Engineer: The target is the transcriptional activator Hap3 from Rozella allomycis, possibly just one domain of it: MDNQQHNTAESFEGFKENDRLLPIANVGRIMKSILPANAKIAKDAKESMQECVSEFICFITSEASDRCLAEKRKTMNAEDILVAMEALGFDNYVEILRKYMQKYKIASTAITNNTTPTDE
The starting design is a three-helix minibinder of 69 residues: RSELAREIARALREIVEQGGGSPKERRDRIIAAMFAPFIAVLKRNNPGLSDEEVERIRERFFDFFRGVQ

The two are predicted to dock like this:
Amino acid sequence: MDNQQHNTAESFEGFKENDRLLPIANVGRIMKSILPANAKIAKDAKESMQECVSEFICFITSEASDRCLAEKRKTMNAEDILVAMEALGFDNYVEILRKYMQKYKIASTAITNNTTPTDE
Amino acid sequence: RSELAREIARALREIVEQGGGSPKERRDRIIAAMFAPFIAVLKRNNPGLSDEEVERIRERFFDFFRGVQ
Repeated sequence: MDNQQHNTAESFEGFKENDRLLPIANVGRIMKSILPANAKIAKDAKESMQECVSEFICFITSEASDRCLAEKRKTMNAEDILVAMEALGFDNYVEILRKYMQKYKIASTAITNNTTPTDE
Repeated sequence: RSELAREIARALREIVEQGGGSPKERRDRIIAAMFAPFIAVLKRNNPGLSDEEVERIRERFFDFFRGVQ
């Protein structure tokens, strides 16, 4: 049975295993940019950070879904995500993400806006 | 999924269900709840970090997630 062959591919699951799909190496890189040099970043700390980010994204998505359902809409779109983030106080992210979405013409998709867009 | 992930999800839901505060106060509570289990893991894995160093790490994560420009 080949568990490694079925690693965390981006679109294999439910509402968004894509959130878990930040590669652990990328998590480590982000953590090193924030953590002081003397902090050891053990594997379980990286995995904990992956889970924190994943749960945060799921939380945002759930809030957007609840708002969508309250408006009696069946399909959640990227704007619903941005509205939920703004309501939760993440308006600094909303401004940046909104500009990014306009630049790339992100169509309404019932999806994850992964919180780590590639700059440049 | 994991026990840690479920703790985070519960804490985040409780913040929203209890409500209260301005959006920025809610954001700060969400960030704190989101990273509290991670900070606990970090402290266990780095017993040499002082409480002051841990607090500075927490503040750096706060700045990062508040959208430091």
Where on the target does it sit, and how is each change judged?

Analyst: The site is mostly helical and largely greasy. The target offers Ile30, Met31, Ile34, Leu35, Met49, Cys52, Phe56, Phe59, Leu88 and Phe90, with acidic Asp44, Glu51, Glu55 and Glu63 among them. The binder's helix 1 runs along Ser48, Glu51, Glu55 and Phe59. Its helix 2 reaches from the loop at Gly89 and Phe90 down to Asp44, and its helix 3 covers Ile34, Leu35 and Met49, then Tyr93 and Asn92. Everything here is computed, not measured: structures are predicted, and binding is judged from how those predicted complexes look.

Engineer: Take Phe38 to Tyr with Arg66 to Tyr. Phe38, in helix 2, packs against the target's Met31, Ala45 and Met49, while Arg66, in helix 3, makes a backbone hydrogen bond to Asn92. Could this pair cost the binder some of its grip on the target?

Analyst: Yes, the grip is predicted to loosen, and the starting design remains the incumbent. The model doesn't settle on a trustworthy arrangement, so no new contacts can be read. Tyrosine's hydroxyl may sit poorly beside the methionines facing position 38, but the two mutations aren't separated.

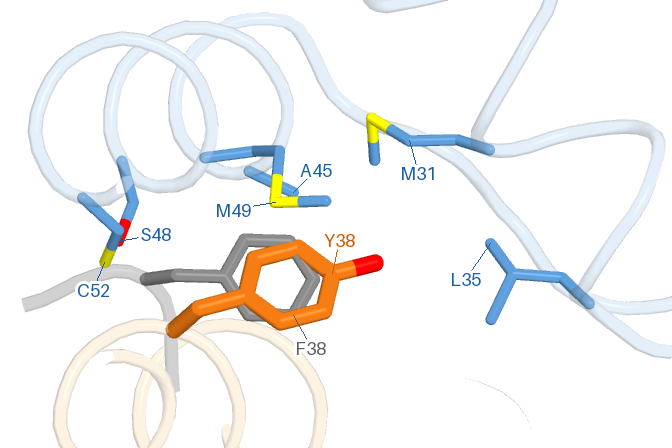
Close-up of Phe38 to Tyr near the target's Met31, Ala45 and Met49, with the old side chain gray, the new one orange and the target's residues blue. Here and below, any dashes link polar atoms that lie close in one sampled model; a bond that most other predictions lack is treated as absent in the text.

Engineer: Next is Val68 to Glu, in the loop at the binder's tail. Val68 has no steady contact with the target. Is the Glu68 variant a stronger binder?

Analyst: No, it's expected to bind about as well, and the incumbent stays. Glu68 only brushes the target's Asn92. Elsewhere, Val16 lets go of Glu63 and Asn45 lets go of Ala42. The new side chain probably matters little because it has so little to interact with.

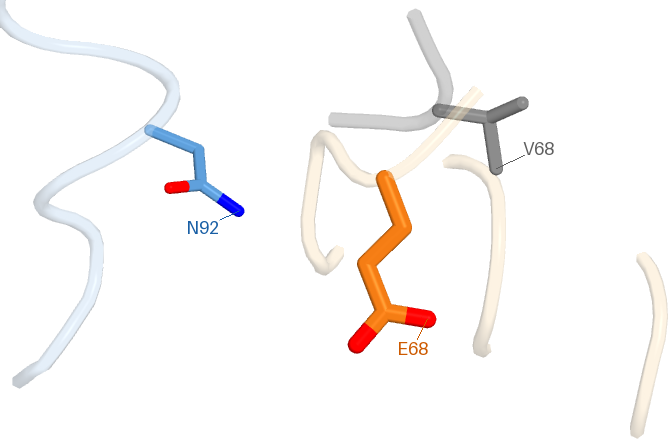
Close-up of Val68 to Glu near the target's Asn92.

Engineer: Now Phe38 to Ala by itself, removing the ring that lies against Met31, Ala45 and Met49. How's binding affected by that mutation?

Analyst: It isn't, really, according to the prediction; the incumbent keeps its phenylalanine. Ala38 touches Ser48 and Met49. The binder's Leu4 picks up Glu51 and Phe61 picks up Met31, while Val16 loses Glu63. Those gains may make up for the lost bulk.

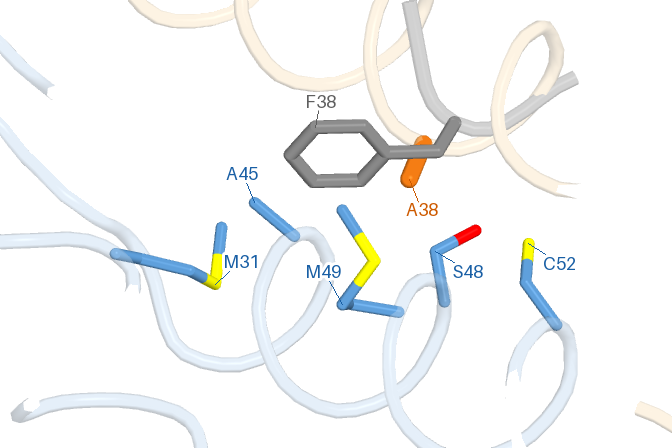
Close-up of Phe38 to Ala near the target's Met31, Ala45, Ser48 and Met49.

Engineer: Met34 to Lys, then. Met34 is in helix 2 and packs against the target's Cys52 and Phe56. Could Lys34 cost the binder some of its grip on the target?

Analyst: Yes, the modelled grip loosens, and the incumbent is unchanged. No dependable pose comes back, so Lys34's own contacts are unknown. The likely problem is a positive charge placed where a nonpolar side chain had met Cys52 and Phe56. This mutation is made alone, so the result belongs to position 34.

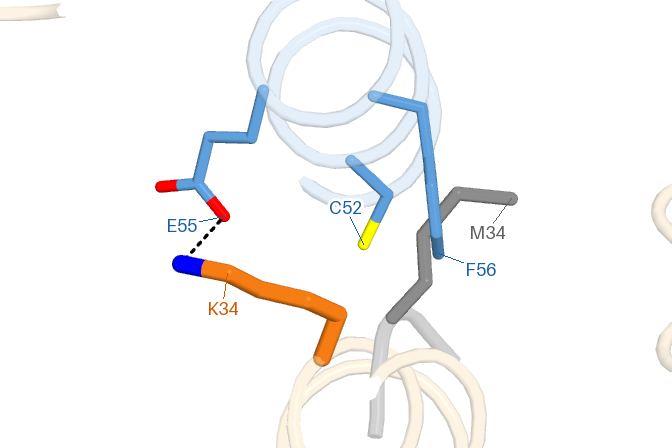
Close-up of Met34 to Lys near the target's Cys52, Glu55 and Phe56.

Engineer: The next design has three mutations: Ala9 to Val, Phe38 to Met and Phe65 to Leu. Ala9 only grazes Glu55, Phe38 has its contacts with Met31, Ala45 and Met49, and Phe65 makes a backbone hydrogen bond to Tyr93. Is the triple variant a stronger binder?

Analyst: No, it's predicted to be a weaker binder, so the incumbent holds. The pose is too uncertain to show what the new side chains touch. All three replacements are nonpolar, and nothing available says which one does the harm.

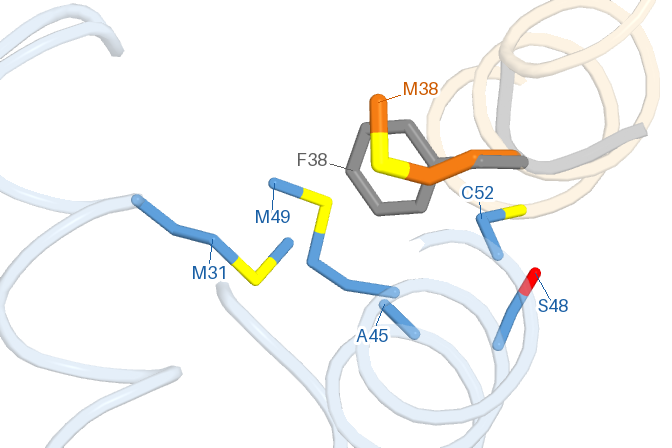
Close-up of Phe38 to Met near the target's Met31, Ala45, Ser48 and Met49.

Engineer: Consider Phe35 to Lys with Phe61 to Ile. Phe35 packs against the target's Met49, and Phe61, across in helix 3, covers Ile34, Leu35 and Met49. How's binding affected by the two together?

Analyst: Negatively, by the model's estimate, and neither mutation is kept. Again there's no reliable pose to read. Lys35 would swap an aromatic ring for a charge next to Met49, which is a plausible cost, though Ile61 could share the blame.

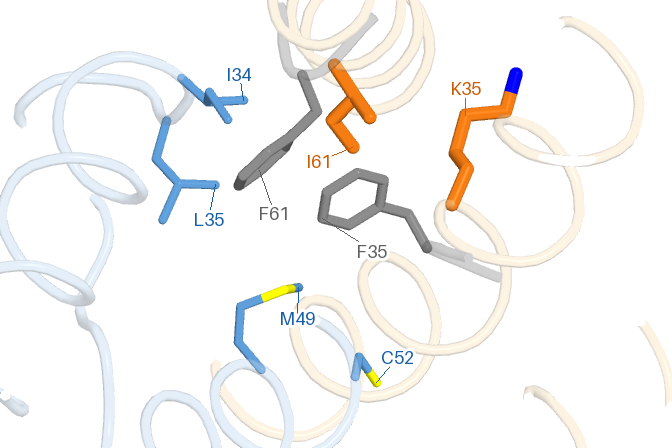
Close-up of Phe61 to Ile and Phe35 to Lys near the target's Ile34, Leu35 and Met49.

Engineer: What about Ile30 to Ala with Asn45 to Arg? Ile30 packs against Phe59, Leu88 and Phe90. Asn45, near the end of helix 2, packs against Ala42 and hydrogen-bonds to Asp44. Could these cost the binder some of its grip on the target?

Analyst: Yes, a looser grip is predicted, and the incumbent stands. The new contacts can't be trusted. Ala30 has much less nonpolar surface to offer the target's two phenylalanines and Leu88, which may be part of the loss. Arg45 can't be judged separately, even though its charge is opposite to that of Asp44.

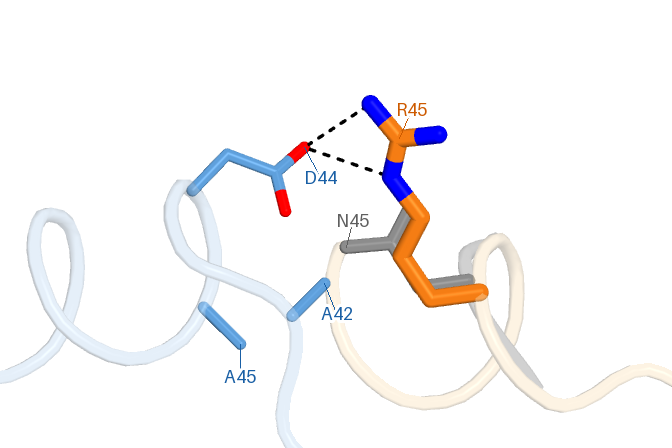
Close-up of Asn45 to Arg near the target's Ala42, Asp44 and Ala45.

Engineer: Next, Phe38 to Trp and Phe65 to His. Phe38 starts with Met31, Ala45 and Met49, and Phe65 with its backbone hydrogen bond to Tyr93. Is this variant a stronger binder?

Analyst: No, it's computed to bind about as well, and the incumbent isn't replaced. Trp38 packs against Ser48 and Met49 and hydrogen-bonds to Ser48. His65 now bonds to Tyr93 through its side chain. Arg26 also gains a hydrogen bond to the backbone of Ala87, but Phe35 loses Met49, Val41 loses Ala45, and Asn45 loses its bond to Asp44. The gains and losses may roughly cancel.

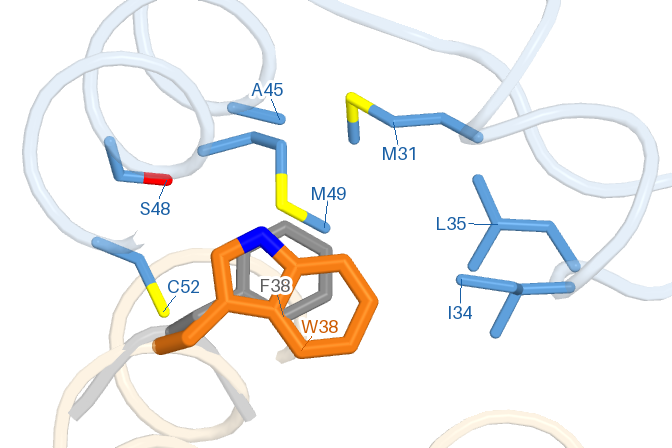
Close-up of Phe38 to Trp near the target's Met31, Ala45, Ser48 and Met49.

Engineer: Another triple: Leu12 to Met, Lys43 to Arg and Arg60 to Asn. Leu12, in helix 1, packs against Phe59. Lys43 has no steady contact. Arg60, in helix 3, packs against Ile34 and hydrogen-bonds to its backbone. How's binding affected by this set?

Analyst: Positively, and by a wide margin in the predictions. All three mutations are carried forward, and this design becomes the incumbent. Met12 still packs against Phe59, Arg43 still touches nothing steadily, and Asn60 keeps only the packing on Ile34. Elsewhere, Arg1 forms a salt bridge with Glu55, Leu4 reaches Glu51, and Arg26 hydrogen-bonds to the backbone of Ala87. Phe35 gives up Met49, Phe38 gives up Met31, and Val41 gives up Asp44. The Arg1 salt bridge, a pairing of opposite charges, may help, but the credit can't be divided among the mutations.

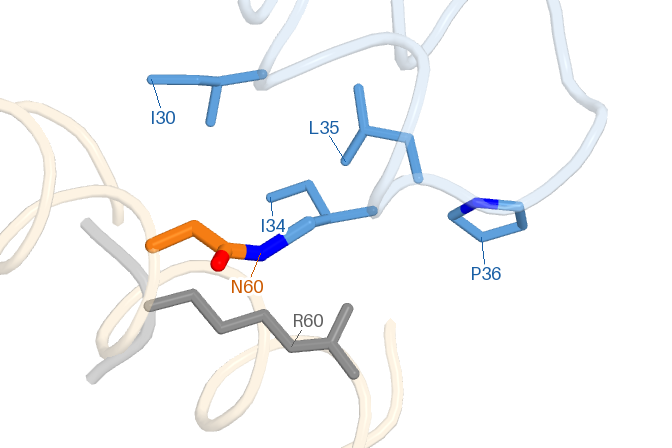
Close-up of Arg60 to Asn near the target's Ile30, Ile34, Leu35 and Pro36.

Engineer: On that incumbent, try Arg13 to Tyr, Leu49 to Asn and Phe61 to Leu. Arg13 barely meets Phe59, Leu49 packs against the target's Ile41, and Phe61 now covers Met49 and Cys52. Could they cost the binder some of its grip on the target?

Analyst: Yes, the grip is predicted to loosen greatly, and the incumbent stays put. Yet there are new contacts: Tyr13 packs against Phe59 and hydrogen-bonds to Ser62, and Asn49 hydrogen-bonds to the backbone of Lys40. Leu61, however, keeps Met49 and loses Cys52. Giving up phenylalanine's larger nonpolar surface there may hurt, but the contacts don't account for so large a drop.

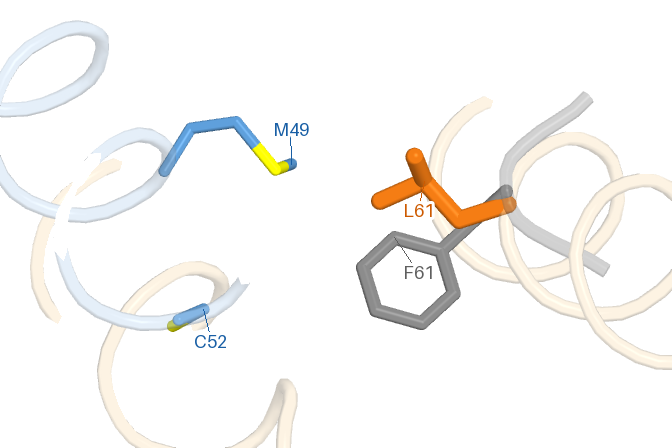
Close-up of Phe61 to Leu near the target's Met49 and Cys52.

Engineer: Arg27 to Ile, alone. Arg27, early in helix 2, packs against Gly89 and Phe90 in the target's loop. Is the Ile27 variant a stronger binder?

Analyst: No, it's modelled as a much weaker binder, and the incumbent keeps Arg27. Ile27 does find greasy partners in Leu88 and Phe90. Meanwhile Arg26 loses its hydrogen bond to the backbone of Ala87, Ile30 loses Leu88, and Leu4 loses Glu51. The likely cost is arginine's long, charged side chain, which isoleucine can't replace simply by being greasy.

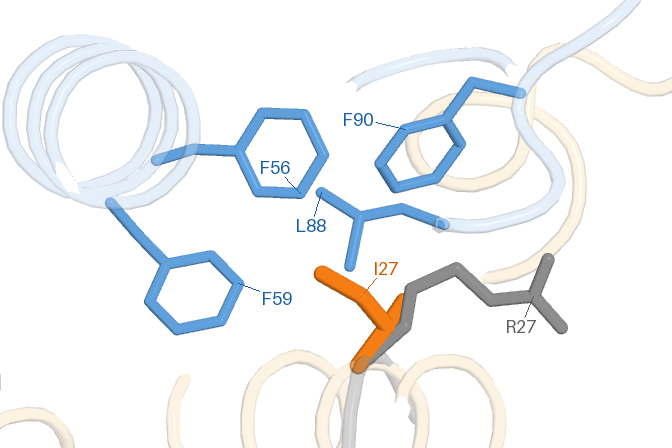
Close-up of Arg27 to Ile near the target's Phe56, Phe59, Leu88 and Phe90, with the old binder laid onto the new pose.

Engineer: Leu42 to Val, also alone. In helix 2, Leu42 packs against the target's Asp44 and Ala45. How's binding affected by trimming it?

Analyst: Positively, the predictions say, and Val42 joins the incumbent. Val42 packs against Leu35, while its neighbor Val41 takes up Asp44 and Ala45. Phe38 regains Met31 but drops Ala45 and Ser48, and Ile30 drops Leu88. The smaller side chain may simply leave room for Val41 to settle in.

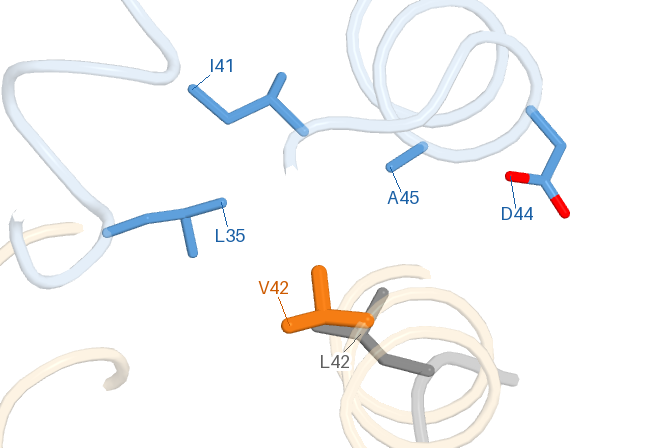
Close-up of Leu42 to Val near the target's Leu35, Ile41, Asp44 and Ala45.

Engineer: With that in place, take Ala5 to Gly and Val41 to Thr. Ala5, in helix 1, packs against Glu55, and Val41 against Asp44 and Ala45. Could the pair cost the binder some of its grip on the target?

Analyst: Yes, and the predicted loss is large, so the incumbent remains. Gly5 scarcely meets Glu51 and Glu55. Thr41 holds the same two residues as valine did. Arg1 gains packing on Glu55, and Phe38 gains Leu35. Glycine tends to make a helix less stable, which might contribute, but the pair isn't separated.

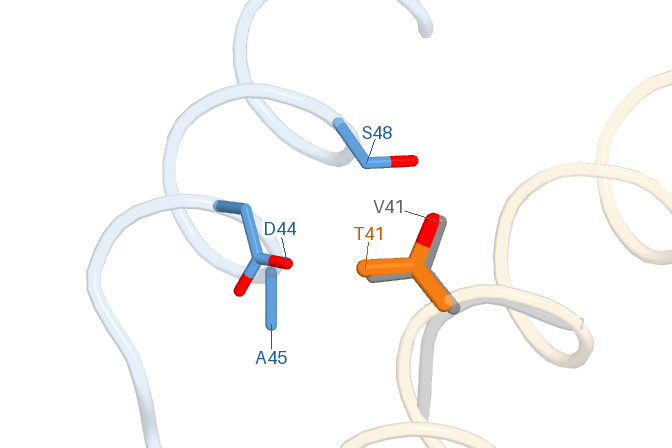
Close-up of Val41 to Thr near the target's Asp44, Ala45 and Ser48.

Engineer: Now Leu4 to Met with Ile39 to Leu. Leu4 packs against Glu51 from the start of helix 1, and Ile39 has no steady contact. Is this double variant a stronger binder?

Analyst: Yes, it's predicted to be stronger, and both mutations enter the incumbent. Met4 touches Ser48 as well as Glu51, while Leu39 still makes no steady contact. Ile8 loses Cys52 and Phe64 loses Ile34, so the interface doesn't improve everywhere. Methionine's longer side chain may explain the added reach, though Leu39's share is unknown.

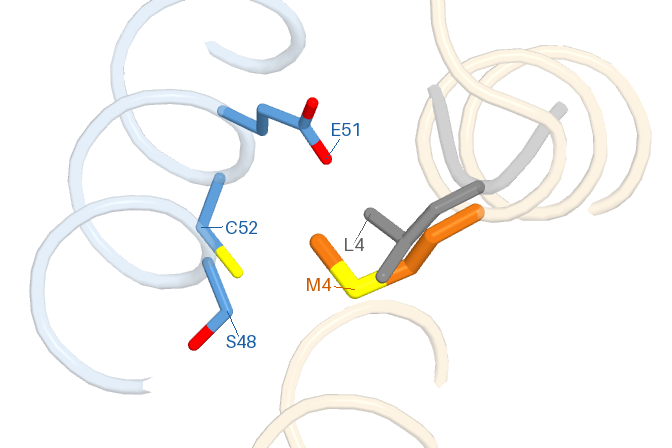
Close-up of Leu4 to Met near the target's Ser48, Glu51 and Cys52.

Engineer: From there, Met4 to Lys, Phe38 to Val and Arg66 to Ile. Met4 holds Ser48 and Glu51, Phe38 holds Met31 and Met49, and Arg66 has its backbone hydrogen bond to Asn92. How's binding affected by the three?

Analyst: Negatively, with a large predicted drop; the incumbent stays. The whole pose shifts. Lys4 barely meets Ser48 and Glu51, Val38 packs against Ser48, Met49 and Cys52, and Ile66 trades Asn92 for packing on Ile96. Asn60 also loses its hydrogen bond to the backbone of Ile34. Lys4 carries the opposite charge to Glu51 yet forms no salt bridge with it, so methionine's packing may be given up for little return. The three mutations can't be told apart.

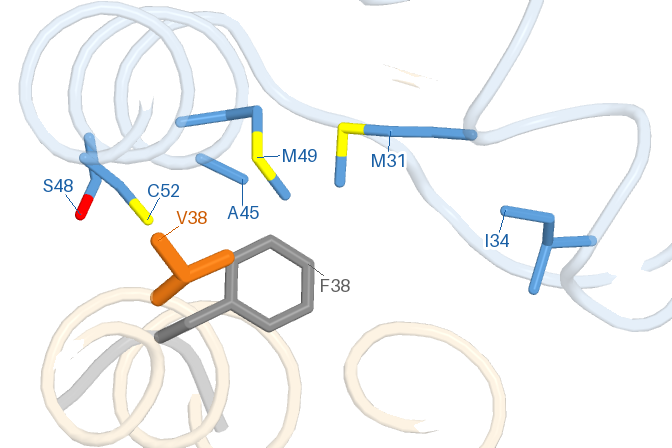
Close-up of Phe38 to Val near the target's Met31, Ser48, Met49 and Cys52.

Engineer: Ala5 to Glu with Phe64 to Val. Ala5 sits on Glu55. Phe64, in helix 3, packs against the target's Ile30 and makes a backbone hydrogen bond to Tyr93. Could these cost the binder some of its grip on the target?

Analyst: Yes, a looser grip is expected, and the incumbent is untouched. Glu5 lands against Glu51 and Glu55, so like charges crowd together, a probable source of repulsion. Val64 packs on Ile34 instead of Ile30 and keeps the backbone bond to Tyr93. Phe65 loses Cys52. Val64's part in the result stays open.

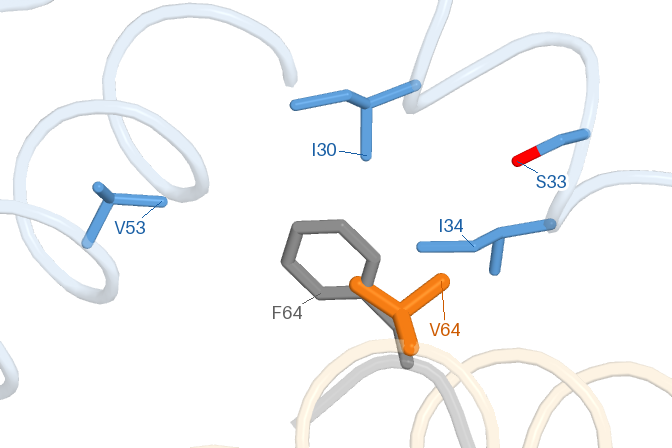
Close-up of Phe64 to Val near the target's Ile30, Ser33, Ile34 and Val53.

Engineer: Then an aromatic set: Arg26 to Tyr, Ile30 to Trp and Phe61 to Tyr. Arg26 barely touches Ala87, Ile30 packs against Phe59 and Phe90, and Phe61 against Ile34 and Met49. Is this variant a stronger binder?

Analyst: No, it's predicted to be weaker, and the incumbent holds. Tyr26 packs on Phe59, Trp30 on Glu55, Phe56 and Phe59, and Tyr61 on Ile34, Met49 and Cys52. Lys24 even gains a salt bridge with Asp91. But Trp30 no longer meets Phe90, Ile31 loses it too, and Val16 loses Phe59. The bulk of tryptophan may displace its neighbors, though that's unproven.

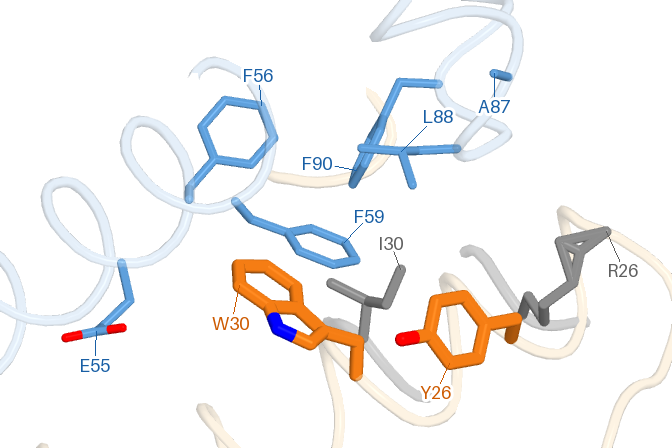
Close-up of Ile30 to Trp and Arg26 to Tyr near the target's Glu55, Phe56, Phe59 and Phe90.

Engineer: And Ile30 to Phe, Arg44 to Lys and Asn60 to Ser? Ile30 meets Phe59 and Phe90, Arg44 barely touches the target's Asp44, and Asn60 packs against Ile34 and hydrogen-bonds to its backbone. How's binding affected?

Analyst: Negatively, by prediction, so the incumbent isn't displaced. Phe30 packs on Glu55, Phe56 and Phe59, missing Phe90. Lys44 forms a salt bridge with Asp44, but Ser60 keeps only its packing. Arg1 loses its salt bridge with Glu55, Ser2 its hydrogen bond to Glu51, and Met4 its contact with Ser48. Fewer polar links along helix 1 may outweigh the new one at Asp44.

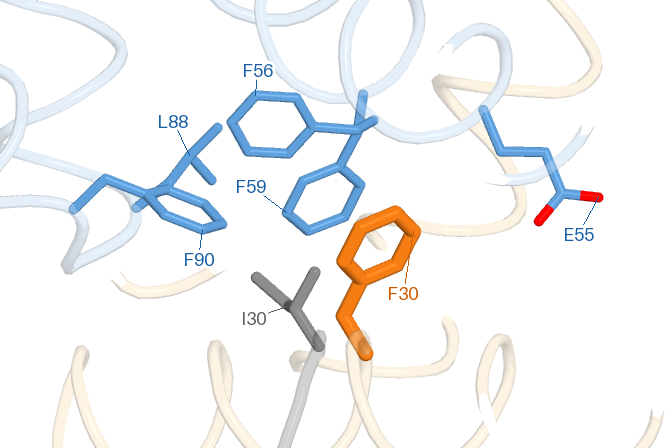
Close-up of Ile30 to Phe near the target's Glu55, Phe56, Phe59 and Phe90.

Engineer: Which design stands as the overall best?

Analyst: The one carrying Met4, Met12, Leu39, Val42, Arg43 and Asn60, predicted to bind far better than the starting design: RSEMAREIARAMREIVEQGGGSPKERRDRIIAAMFAPFLAVVRRNNPGLSDEEVERIRENFFDFFRGVQ

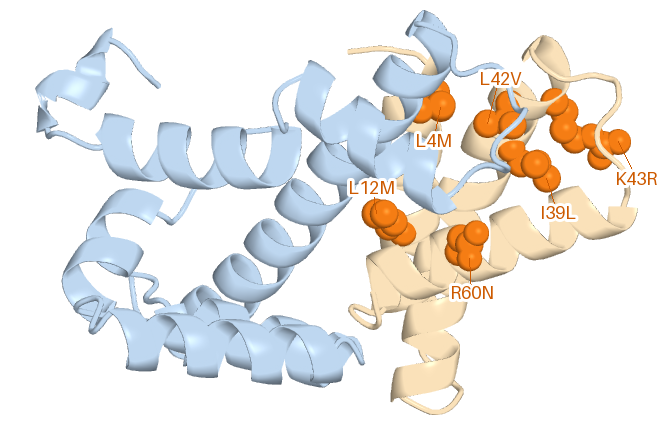
The whole final complex, with the target pale blue, the binder pale orange and the side chains that differ from the start shown as orange spheres.

Engineer: So what does this target want from a binder?

Analyst: The predictions favor a greasy core with a few well-placed polar links. In helix 2, position 34 wants a nonpolar side chain against Cys52 and Phe56; lysine alone weakens it. Position 27 wants arginine by Gly89 and Phe90, since isoleucine alone is much worse. Position 42 prefers valine to leucine.

Other lessons are less certain because mutations came together. Ile30 suits Phe59 and Phe90: alanine, phenylalanine and tryptophan all appear in weaker designs. Phe61 looks worth keeping against Ile34 and Met49, as isoleucine, leucine and tyrosine fare no better in company. Position 38 is more forgiving, with alanine alone about equal to phenylalanine.

Along helix 1, methionine at 4 and 12 belongs to improved designs, meeting Ser48, Glu51 and Phe59. Position 5 seems to want small alanine; avoid adding a negative charge beside Glu51 and Glu55. Arg1 and Ser2 complement those acids. In helix 3, Asn60 serves Ile34 well in the best design.

Above all, don't count contacts gained in isolation. Several weaker designs add a hydrogen bond or salt bridge while losing packing or polar links elsewhere.